# Nanobody substitutions against peptide-methionine (R)-S-oxide reductase

The target, a peptide-methionine (R)-S-oxide reductase from Eumetazoa: MWPAFSKVSRLFTWVTLPFCLFSFLSVQVSASVQLQEGTCKQLGNCKMSFDKEELKKRLTPIQYEVTQEKGTEKPFTGELNDEMREGMYKCVVCGAQLFKSETKFDAGCGWPSFYDQVDEAAVTMTEDNSYGMVRTETTCAKCGAHLGHVFDDGPKPTGQRYCINSASLKFDPKSSKKGEEPKSEL

The starting binder, a 119-residue nanobody: QVQLVESGGGLVQAGGSLRLSCGASGTTISSYSMGWYRQASGKQRELVASINPRGRTYYADSVKGRFTISRDNAKNTVYLQMNSLKPEDTAVYYCKAELPLTGYSLMYWGQGTQVTVSS

The two are predicted to dock like this:
């Protein structure tokens, strides 16, 4: 398997290398995203797991297809694509905090886009070779739900673009004052 | 054989202006999200501005109020008007076209145009 940028990114923690290891030592040490060998479901070490029949009852068909079957919602159809309120984006399956509204930006790609996860342990990143492409899949680190993909064409400060299915997320607005939750968003 | 060709780069003094153009061939850009990216020597490529098919725009904080992205679908071209240029705007500027499809996106990149801002 020829993992393109993913495996090179794991080397960036120590030494930034050109893709040709032979050519040059114009090497910069930079922080890098750690690529895992598998999702927590594949490794059997998820911190939370759920009964399949419970998920089918609780999740909508598109939420189940995305999170449990690695589906992708159609572009520009997700309800969170144009969400602009301050708040927290959580895993729709397990409720883990994944992305803050401060990192959301309009990439124009048809899915919610974020330039950073809430912390370095929120998502797991694994190689994805579907569709004849090499991409980096993101999954919830707690429960293994499929979320979307991450790309290296994002804005500062991270240079990352997390392109995430709305159907994998639940939005928790910050302005739920006095314990109120916005009902129109859920 | 989709191709994106940037033009309009060059050397300019700080405080000056440039207008970049990105002409597309092999497809029509009306359904594409278009973006301008830049890469300074030794740094990661970064998103500068984008415009979706419906005309909604995004700007990096470092360029807000100085740069304007626009598209002309009839000419199959996207533009970046860069005003009040600073030396830190020096970079190679790339045009990107993205067509989201079910399950993935088609992405195309131009070859880049150099912008150099002297102090």

Residues are numbered sequentially along each chain, not by an antibody scheme. All structures and outcomes here are computed predictions, and none was checked by experiment.

The site consisted mostly of target loops, including T72–F76, F105–W111, Y131–M133 and D153–K156, with R135, F151 and R161 on strands. It offered aromatic rings, exposed backbone and charges of both signs. The nanobody met it with all three CDRs and with framework residues Y37, E46, L47 and W109.

## Trial 1: E98S and T102I

In CDR3, E98 formed a salt bridge with target R161 and lay against target C109, while T102 only grazed the target's T72 loop and Y131. With both substitutions, predicted affinity was much lower. The variant could not be placed reliably. Serine cannot replace glutamate's charge, so the lost bridge was a plausible cause, though the branched isoleucine may have contributed.

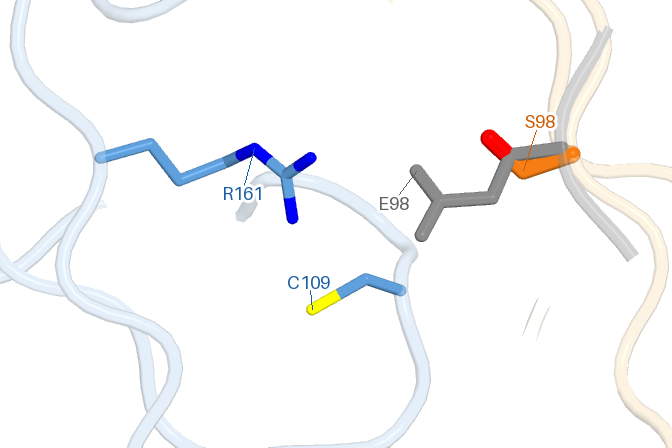
E98S, overlaid on the earlier pose near target C109 and R161, with the old side chain gray, the new one orange and target residues blue. Dashes in these pictures mark polar contacts in a single prediction; the discussion ignores those that don't recur across predictions.

## Trial 2: P100S and G103P

P100 in CDR3 rested against target P75, F76, C109 and W111, and the backbone of G103 hydrogen-bonded to target R135. The modelled interaction got stronger, and both substitutions were carried forward.

S100 kept P75 and W111 and added a hydrogen bond to the target's C109 backbone. P103 lay against target Y131 and made a backbone hydrogen bond to target T72. Binder P53 now reached target F76, and binder T102 settled against T72. Moving the proline may have stiffened CDR3 in a better-fitting shape while freeing position 100 to donate a hydrogen bond.

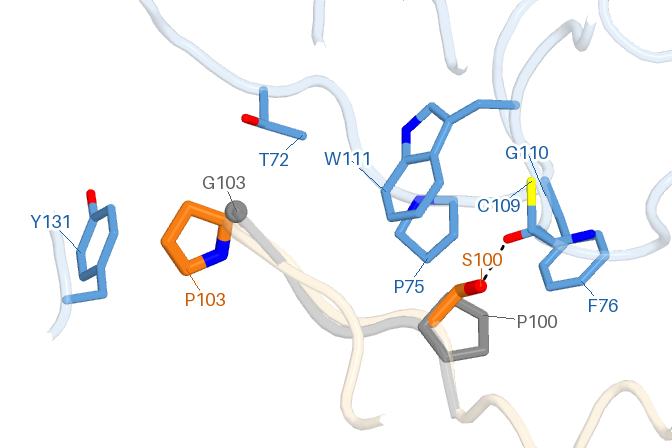
P100S and G103P with target T72, P75, F76, C109, W111 and Y131.

## Trial 3: S33P and S105E

S33 in CDR1 hydrogen-bonded to the backbone of target A107 and G108, whereas S105 in CDR3 hardly met target W111. This pair made the modelled interaction far weaker. No dependable binding arrangement emerged. Proline has no hydrogen-bond donor to offer the target backbone, which could explain the loss, but the added charge was not tested separately.

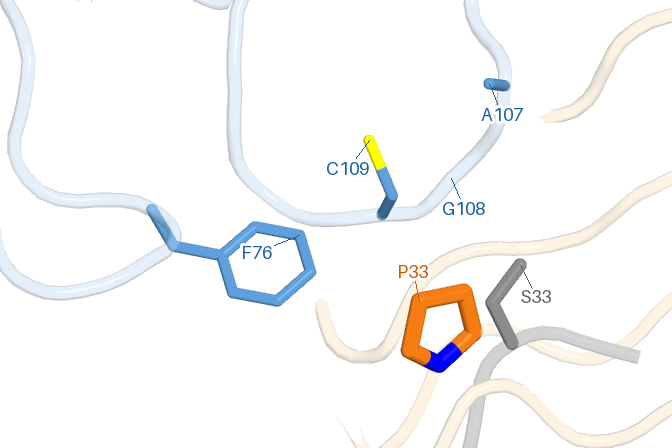
S33P beside target F76, A107, G108 and C109.

## Trial 4: Y58N and S100R

Y58 in CDR2 leaned on target F105 and P155, and S100 bonded to the target's C109 backbone beside P75 and W111. Predicted affinity fell sharply. The complex was too uncertain for contacts to be read. Asparagine offers little of tyrosine's flat surface, and arginine was probably too long for the space around serine.

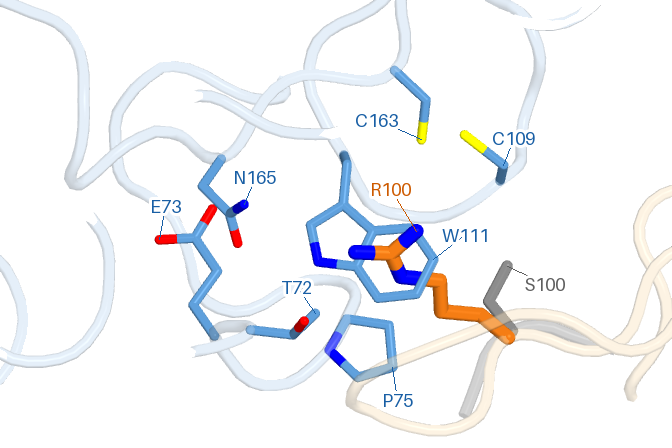
S100R, overlaid on the earlier pose among target P75, C109 and W111.

## Trial 5: S50D and Y58K

In CDR2, S50 lightly brushed target D106 and A107, while Y58 covered target F105 and P155. The result was a much weaker modelled interaction, with no convincing pose. Aspartate may have been repelled by D106, and a flexible, charged lysine was probably a poor partner for the two rings.

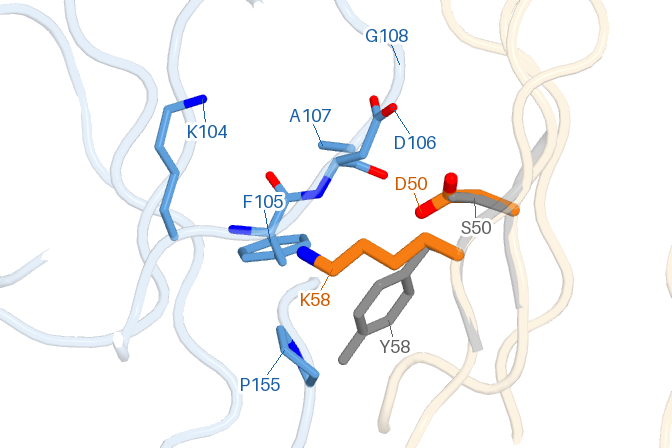
S50D and Y58K, overlaid on the earlier pose near target F105, D106, A107 and P155.

## Trial 6: N52K and R56V

Also in CDR2, N52 sat against target G108, and R56 formed salt bridges with target D82 and D106. Predicted affinity was far lower than for the best design so far. The binder's position became uncertain. Valine could pair with neither aspartate, and lysine may have crowded the close approach to G108.

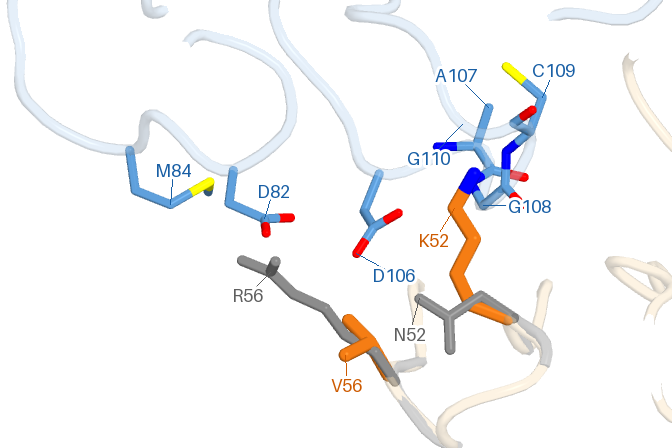
N52K and R56V, overlaid on the earlier pose near target D82, D106 and G108.

## Trial 7: S50N and T102S

S50 had only marginal contact with target D106 and A107. T102 touched target T72 and hydrogen-bonded to the backbone of target E73. Together the substitutions gave higher predicted affinity, and both were kept.

N50 hydrogen-bonded to the target's A107 backbone, and S102 bonded to the backbone of T72 in place of E73. Asparagine's extra reach may have closed a gap without adding charge, while losing a methyl group may have let the hydroxyl at 102 sit more comfortably. Their separate contributions were unknown.

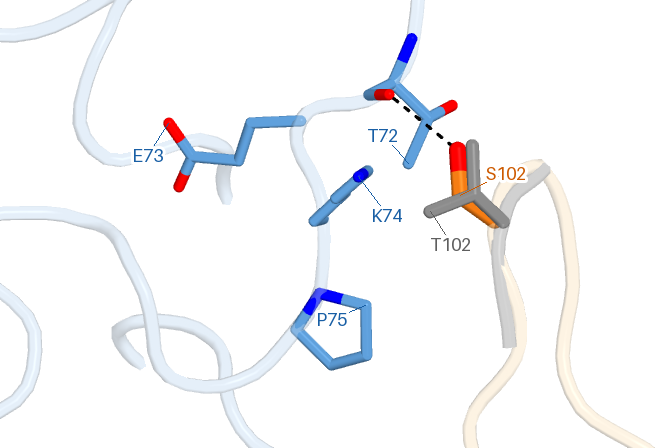
T102S beside target T72, E73, K74 and P75.

## Trial 8: Y58V and P103A

Y58 now lay against target F105 and D106. P103 touched target Y131, with a backbone hydrogen bond to target R135. The modelled interaction weakened greatly.

V58 reached only D106, and A103 kept Y131 but lost the hydrogen bond. Binder L47, P53 and R56 also lost their packing against target F105, F76 and D106, respectively. The spread of these losses suggested that the tyrosine ring, the rigid proline or both helped seat the whole binder.

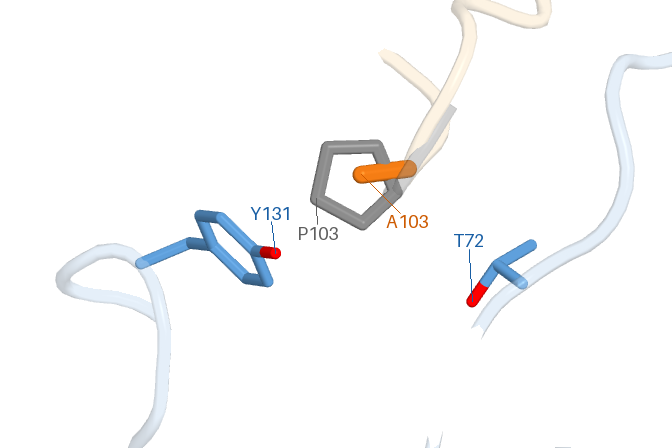
P103A with target T72 and Y131.

## Trial 9: R54S and M107V

R54 in CDR2 skimmed target F76, and M107 in CDR3 rested on target F151. Predicted affinity dropped steeply. Neither new residue held a consistent contact, binder L47 left target P155, and binder E98 lost its bridge to target R161. Valine was probably too short to reach F151, although a role for R54 could not be excluded.

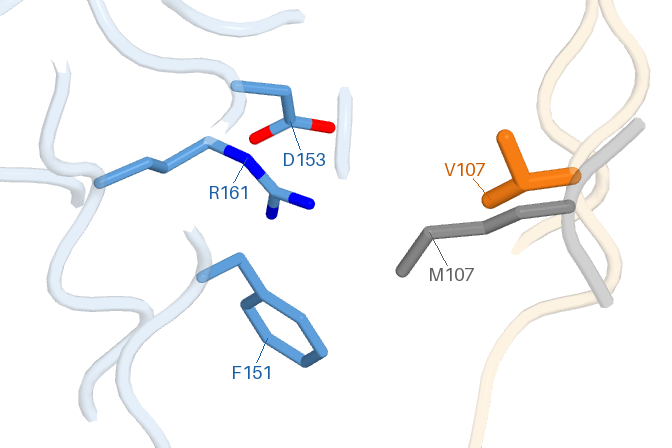
M107V near target F151, D153 and R161.

## Trial 10: R54N and R56E

R54 was again only at the edge of target F76, while R56 paired with target D82 and D106. The modelled interaction was far weaker, and the variant found no trustworthy pose. Placing a glutamate opposite two aspartates likely turned attraction into repulsion, and the pair also removed two positive charges from CDR2.

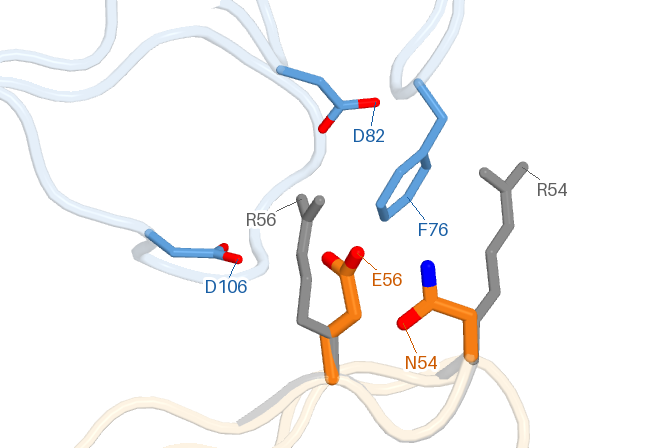
R54N and R56E, overlaid on the earlier pose near target F76, D82 and D106.

## Trial 11: L101E and Y104F

In CDR3, L101 scarcely touched target W111, and Y104 nestled against target Y131 and M133. Predicted affinity was lower. F104 kept both partners, and E101 made only glancing contact with target P75 and W111, so the contacts did not explain the decline.

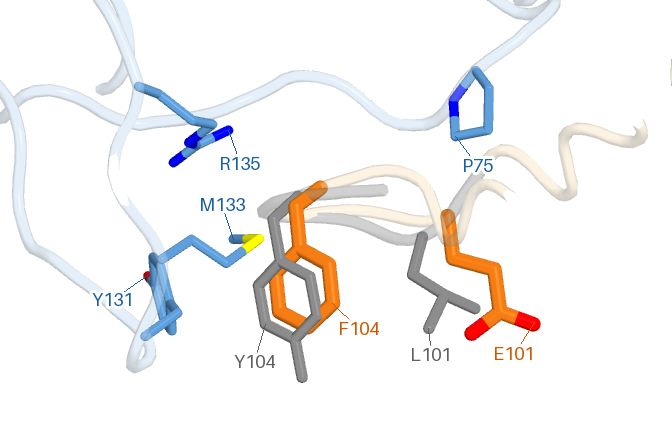
L101E and Y104F with target P75, Y131, M133 and R135.

## Trial 12: R54I and K96T

R54 had its faint contact with target F76. K96, at the base of CDR3, formed a salt bridge with target D153 but also sat near the like charge of target R161. These substitutions left the modelled interaction much weaker, without a well-defined complex. Losing the bridge may have outweighed any relief from repulsion, though the isoleucine's effect was not isolated.

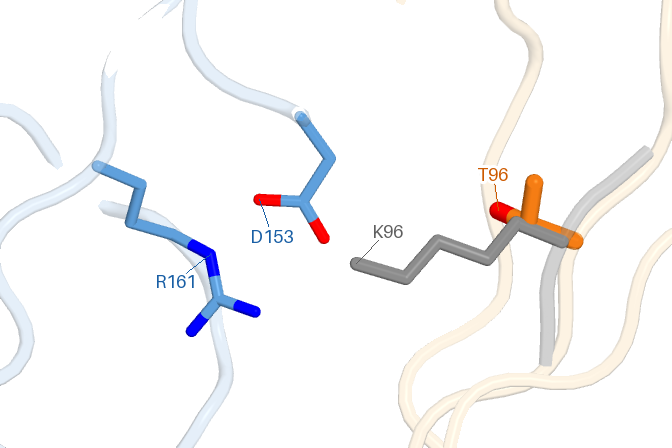
K96T, overlaid on the earlier pose near target D153 and R161.

## Trial 13: R56W and S100A

R56 bridged target D82 and D106, and S100 bonded to the target's C109 backbone beside P75 and W111. A large fall in predicted affinity followed, and the binder could not be positioned with confidence. Tryptophan lacks the charge and alanine the hydroxyl, so two polar anchors were probably lost at once.

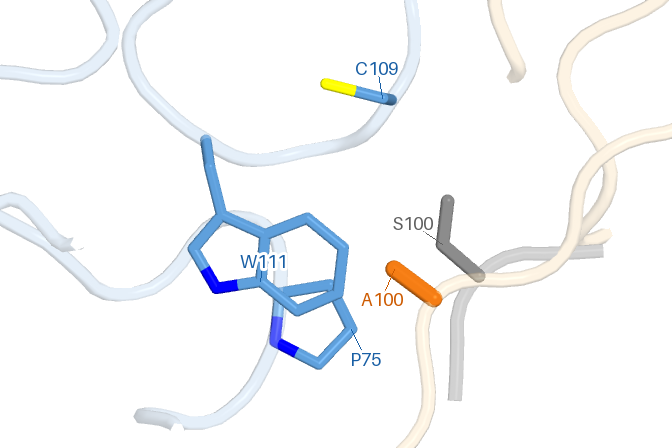
S100A, overlaid on the earlier pose among target P75, C109 and W111.

## Trial 14: S100P and P103G

This pair restored the starting residues, replacing S100 at the target's C109 backbone and P103 against target Y131 and R135. The modelled interaction got much weaker.

P100 regained its contacts with target P75, F76, C109 and W111, and G103 kept the backbone bond to R135. However, binder Y37 and S102 lost their hydrogen bonds to the backbone of target D153 and T72, and binder N52 left target G108. As in trial 2, loop shape and hydrogen bonding seemed to matter more than broader packing at position 100.

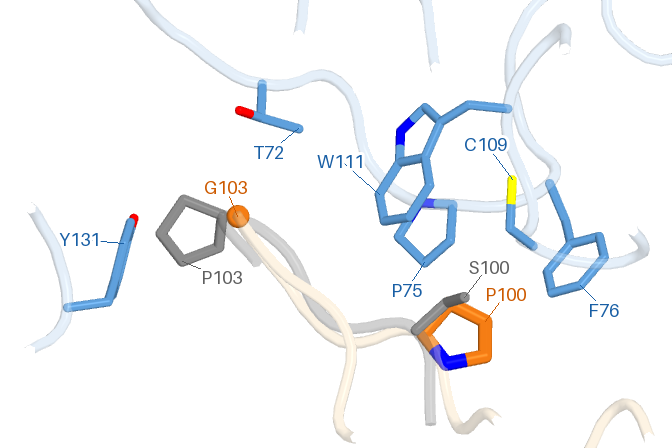
S100P and P103G with target T72, P75, F76, C109, W111 and Y131.

## Trial 15: Y104G and L106W

Y104 lay against target Y131 and M133, while its CDR3 neighbour L106 just brushed M133. Predicted affinity was greatly reduced, and no credible pose remained. Glycine removed the ring and may have loosened the loop, and a bulky tryptophan two positions away apparently could not compensate.

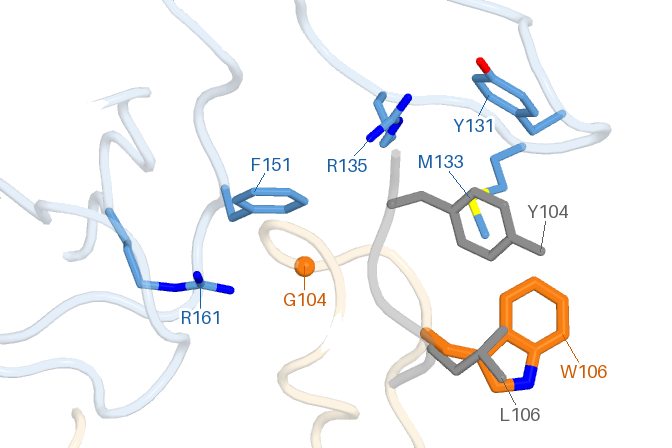
Y104G and L106W, overlaid on the earlier pose near target Y131, M133 and F151.

## Trial 16: R56K and S102Y

R56 engaged both target D82 and D106, and S102 hydrogen-bonded to the target's T72 backbone. The pair weakened the modelled interaction substantially.

K56 kept the bridge to D106 but not to D82. Y102 lay against target E73 and K74 without the T72 bond, and binder P103 lost its bond to target R135. Lysine's single amino group may be unable to span both aspartates, and tyrosine may have displaced the loop.

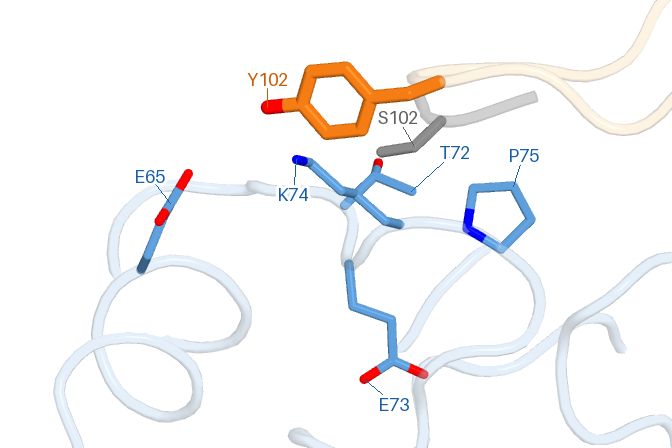
S102Y near target T72, E73 and K74, with the old binder overlaid on the new pose.

## Trial 17: Y58R and S102N

Y58 contacted target F105 and D106, and S102 held the target's T72 backbone. Predicted affinity came out far lower.

R58 touched only D106, and N102 rested on target K74 with no hydrogen bond to T72. Binder L47 lost target F105 and P155, and binder N52 lost target G108. Being polar was apparently not enough at 102, or the tyrosine ring was needed at 58, or both.

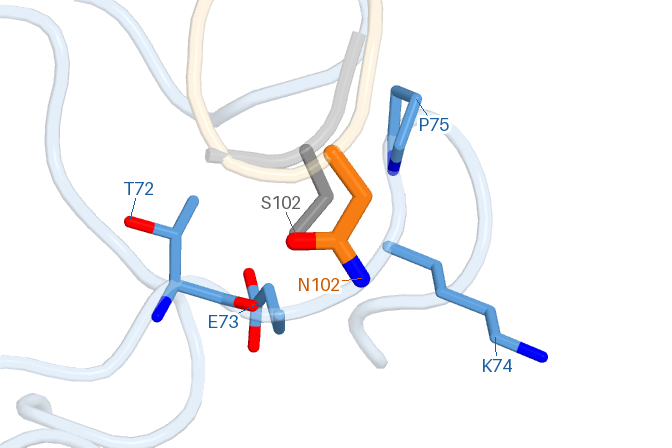
S102N beside target T72, E73, K74 and P75.

## The best design

The best design overall came from trial 7 and carried S50N, P100S, T102S and G103P: QVQLVESGGGLVQAGGSLRLSCGASGTTISSYSMGWYRQASGKQRELVANINPRGRTYYADSVKGRFTISRDNAKNTVYLQMNSLKPEDTAVYYCKAELSLSPYSLMYWGQGTQVTVSS

Its predicted affinity was far higher than that of the starting nanobody, although confidence in the modelled interface was only moderate.

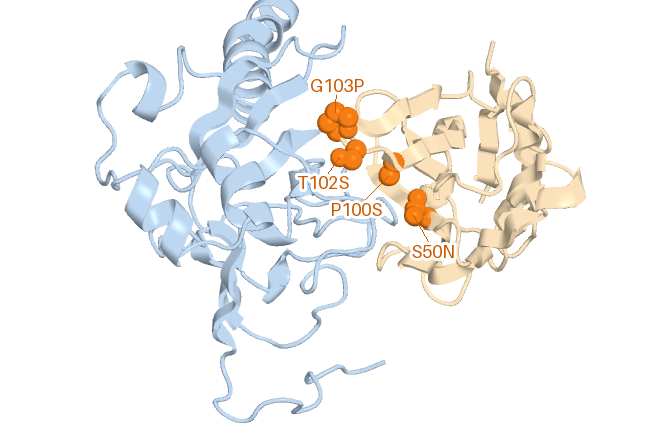
The final complex, with the target pale blue, the binder pale orange and side chains that differ from the start as orange spheres.

## What this target wants from a binder

Every trial changed two residues, so preferences at single positions remain inferences. The predictions favor small, neutral hydrogen-bond donors facing the target's exposed backbone: binder S33 at G108, N50 at A107, S100 at C109 and S102 at T72. They also favor proline at binder position 103 together with serine at 100.

Around these, they favor matched charges, with binder R56 facing target D82 and D106, K96 facing D153, and E98 facing R161. Target rings appear best met by sizeable side chains: binder Y58 at F105, Y104 at Y131 and M133, and M107 at F151. Binder framework residues Y37 and W109 at target D153, L47 at F105 and P155, and E46 at K156 completed the interface but were never varied.

The predictions argue against removing those charges, putting an acid opposite target D106, replacing binder Y58, shrinking binder positions 104 or 107, or placing bulky residues at 100 or 102.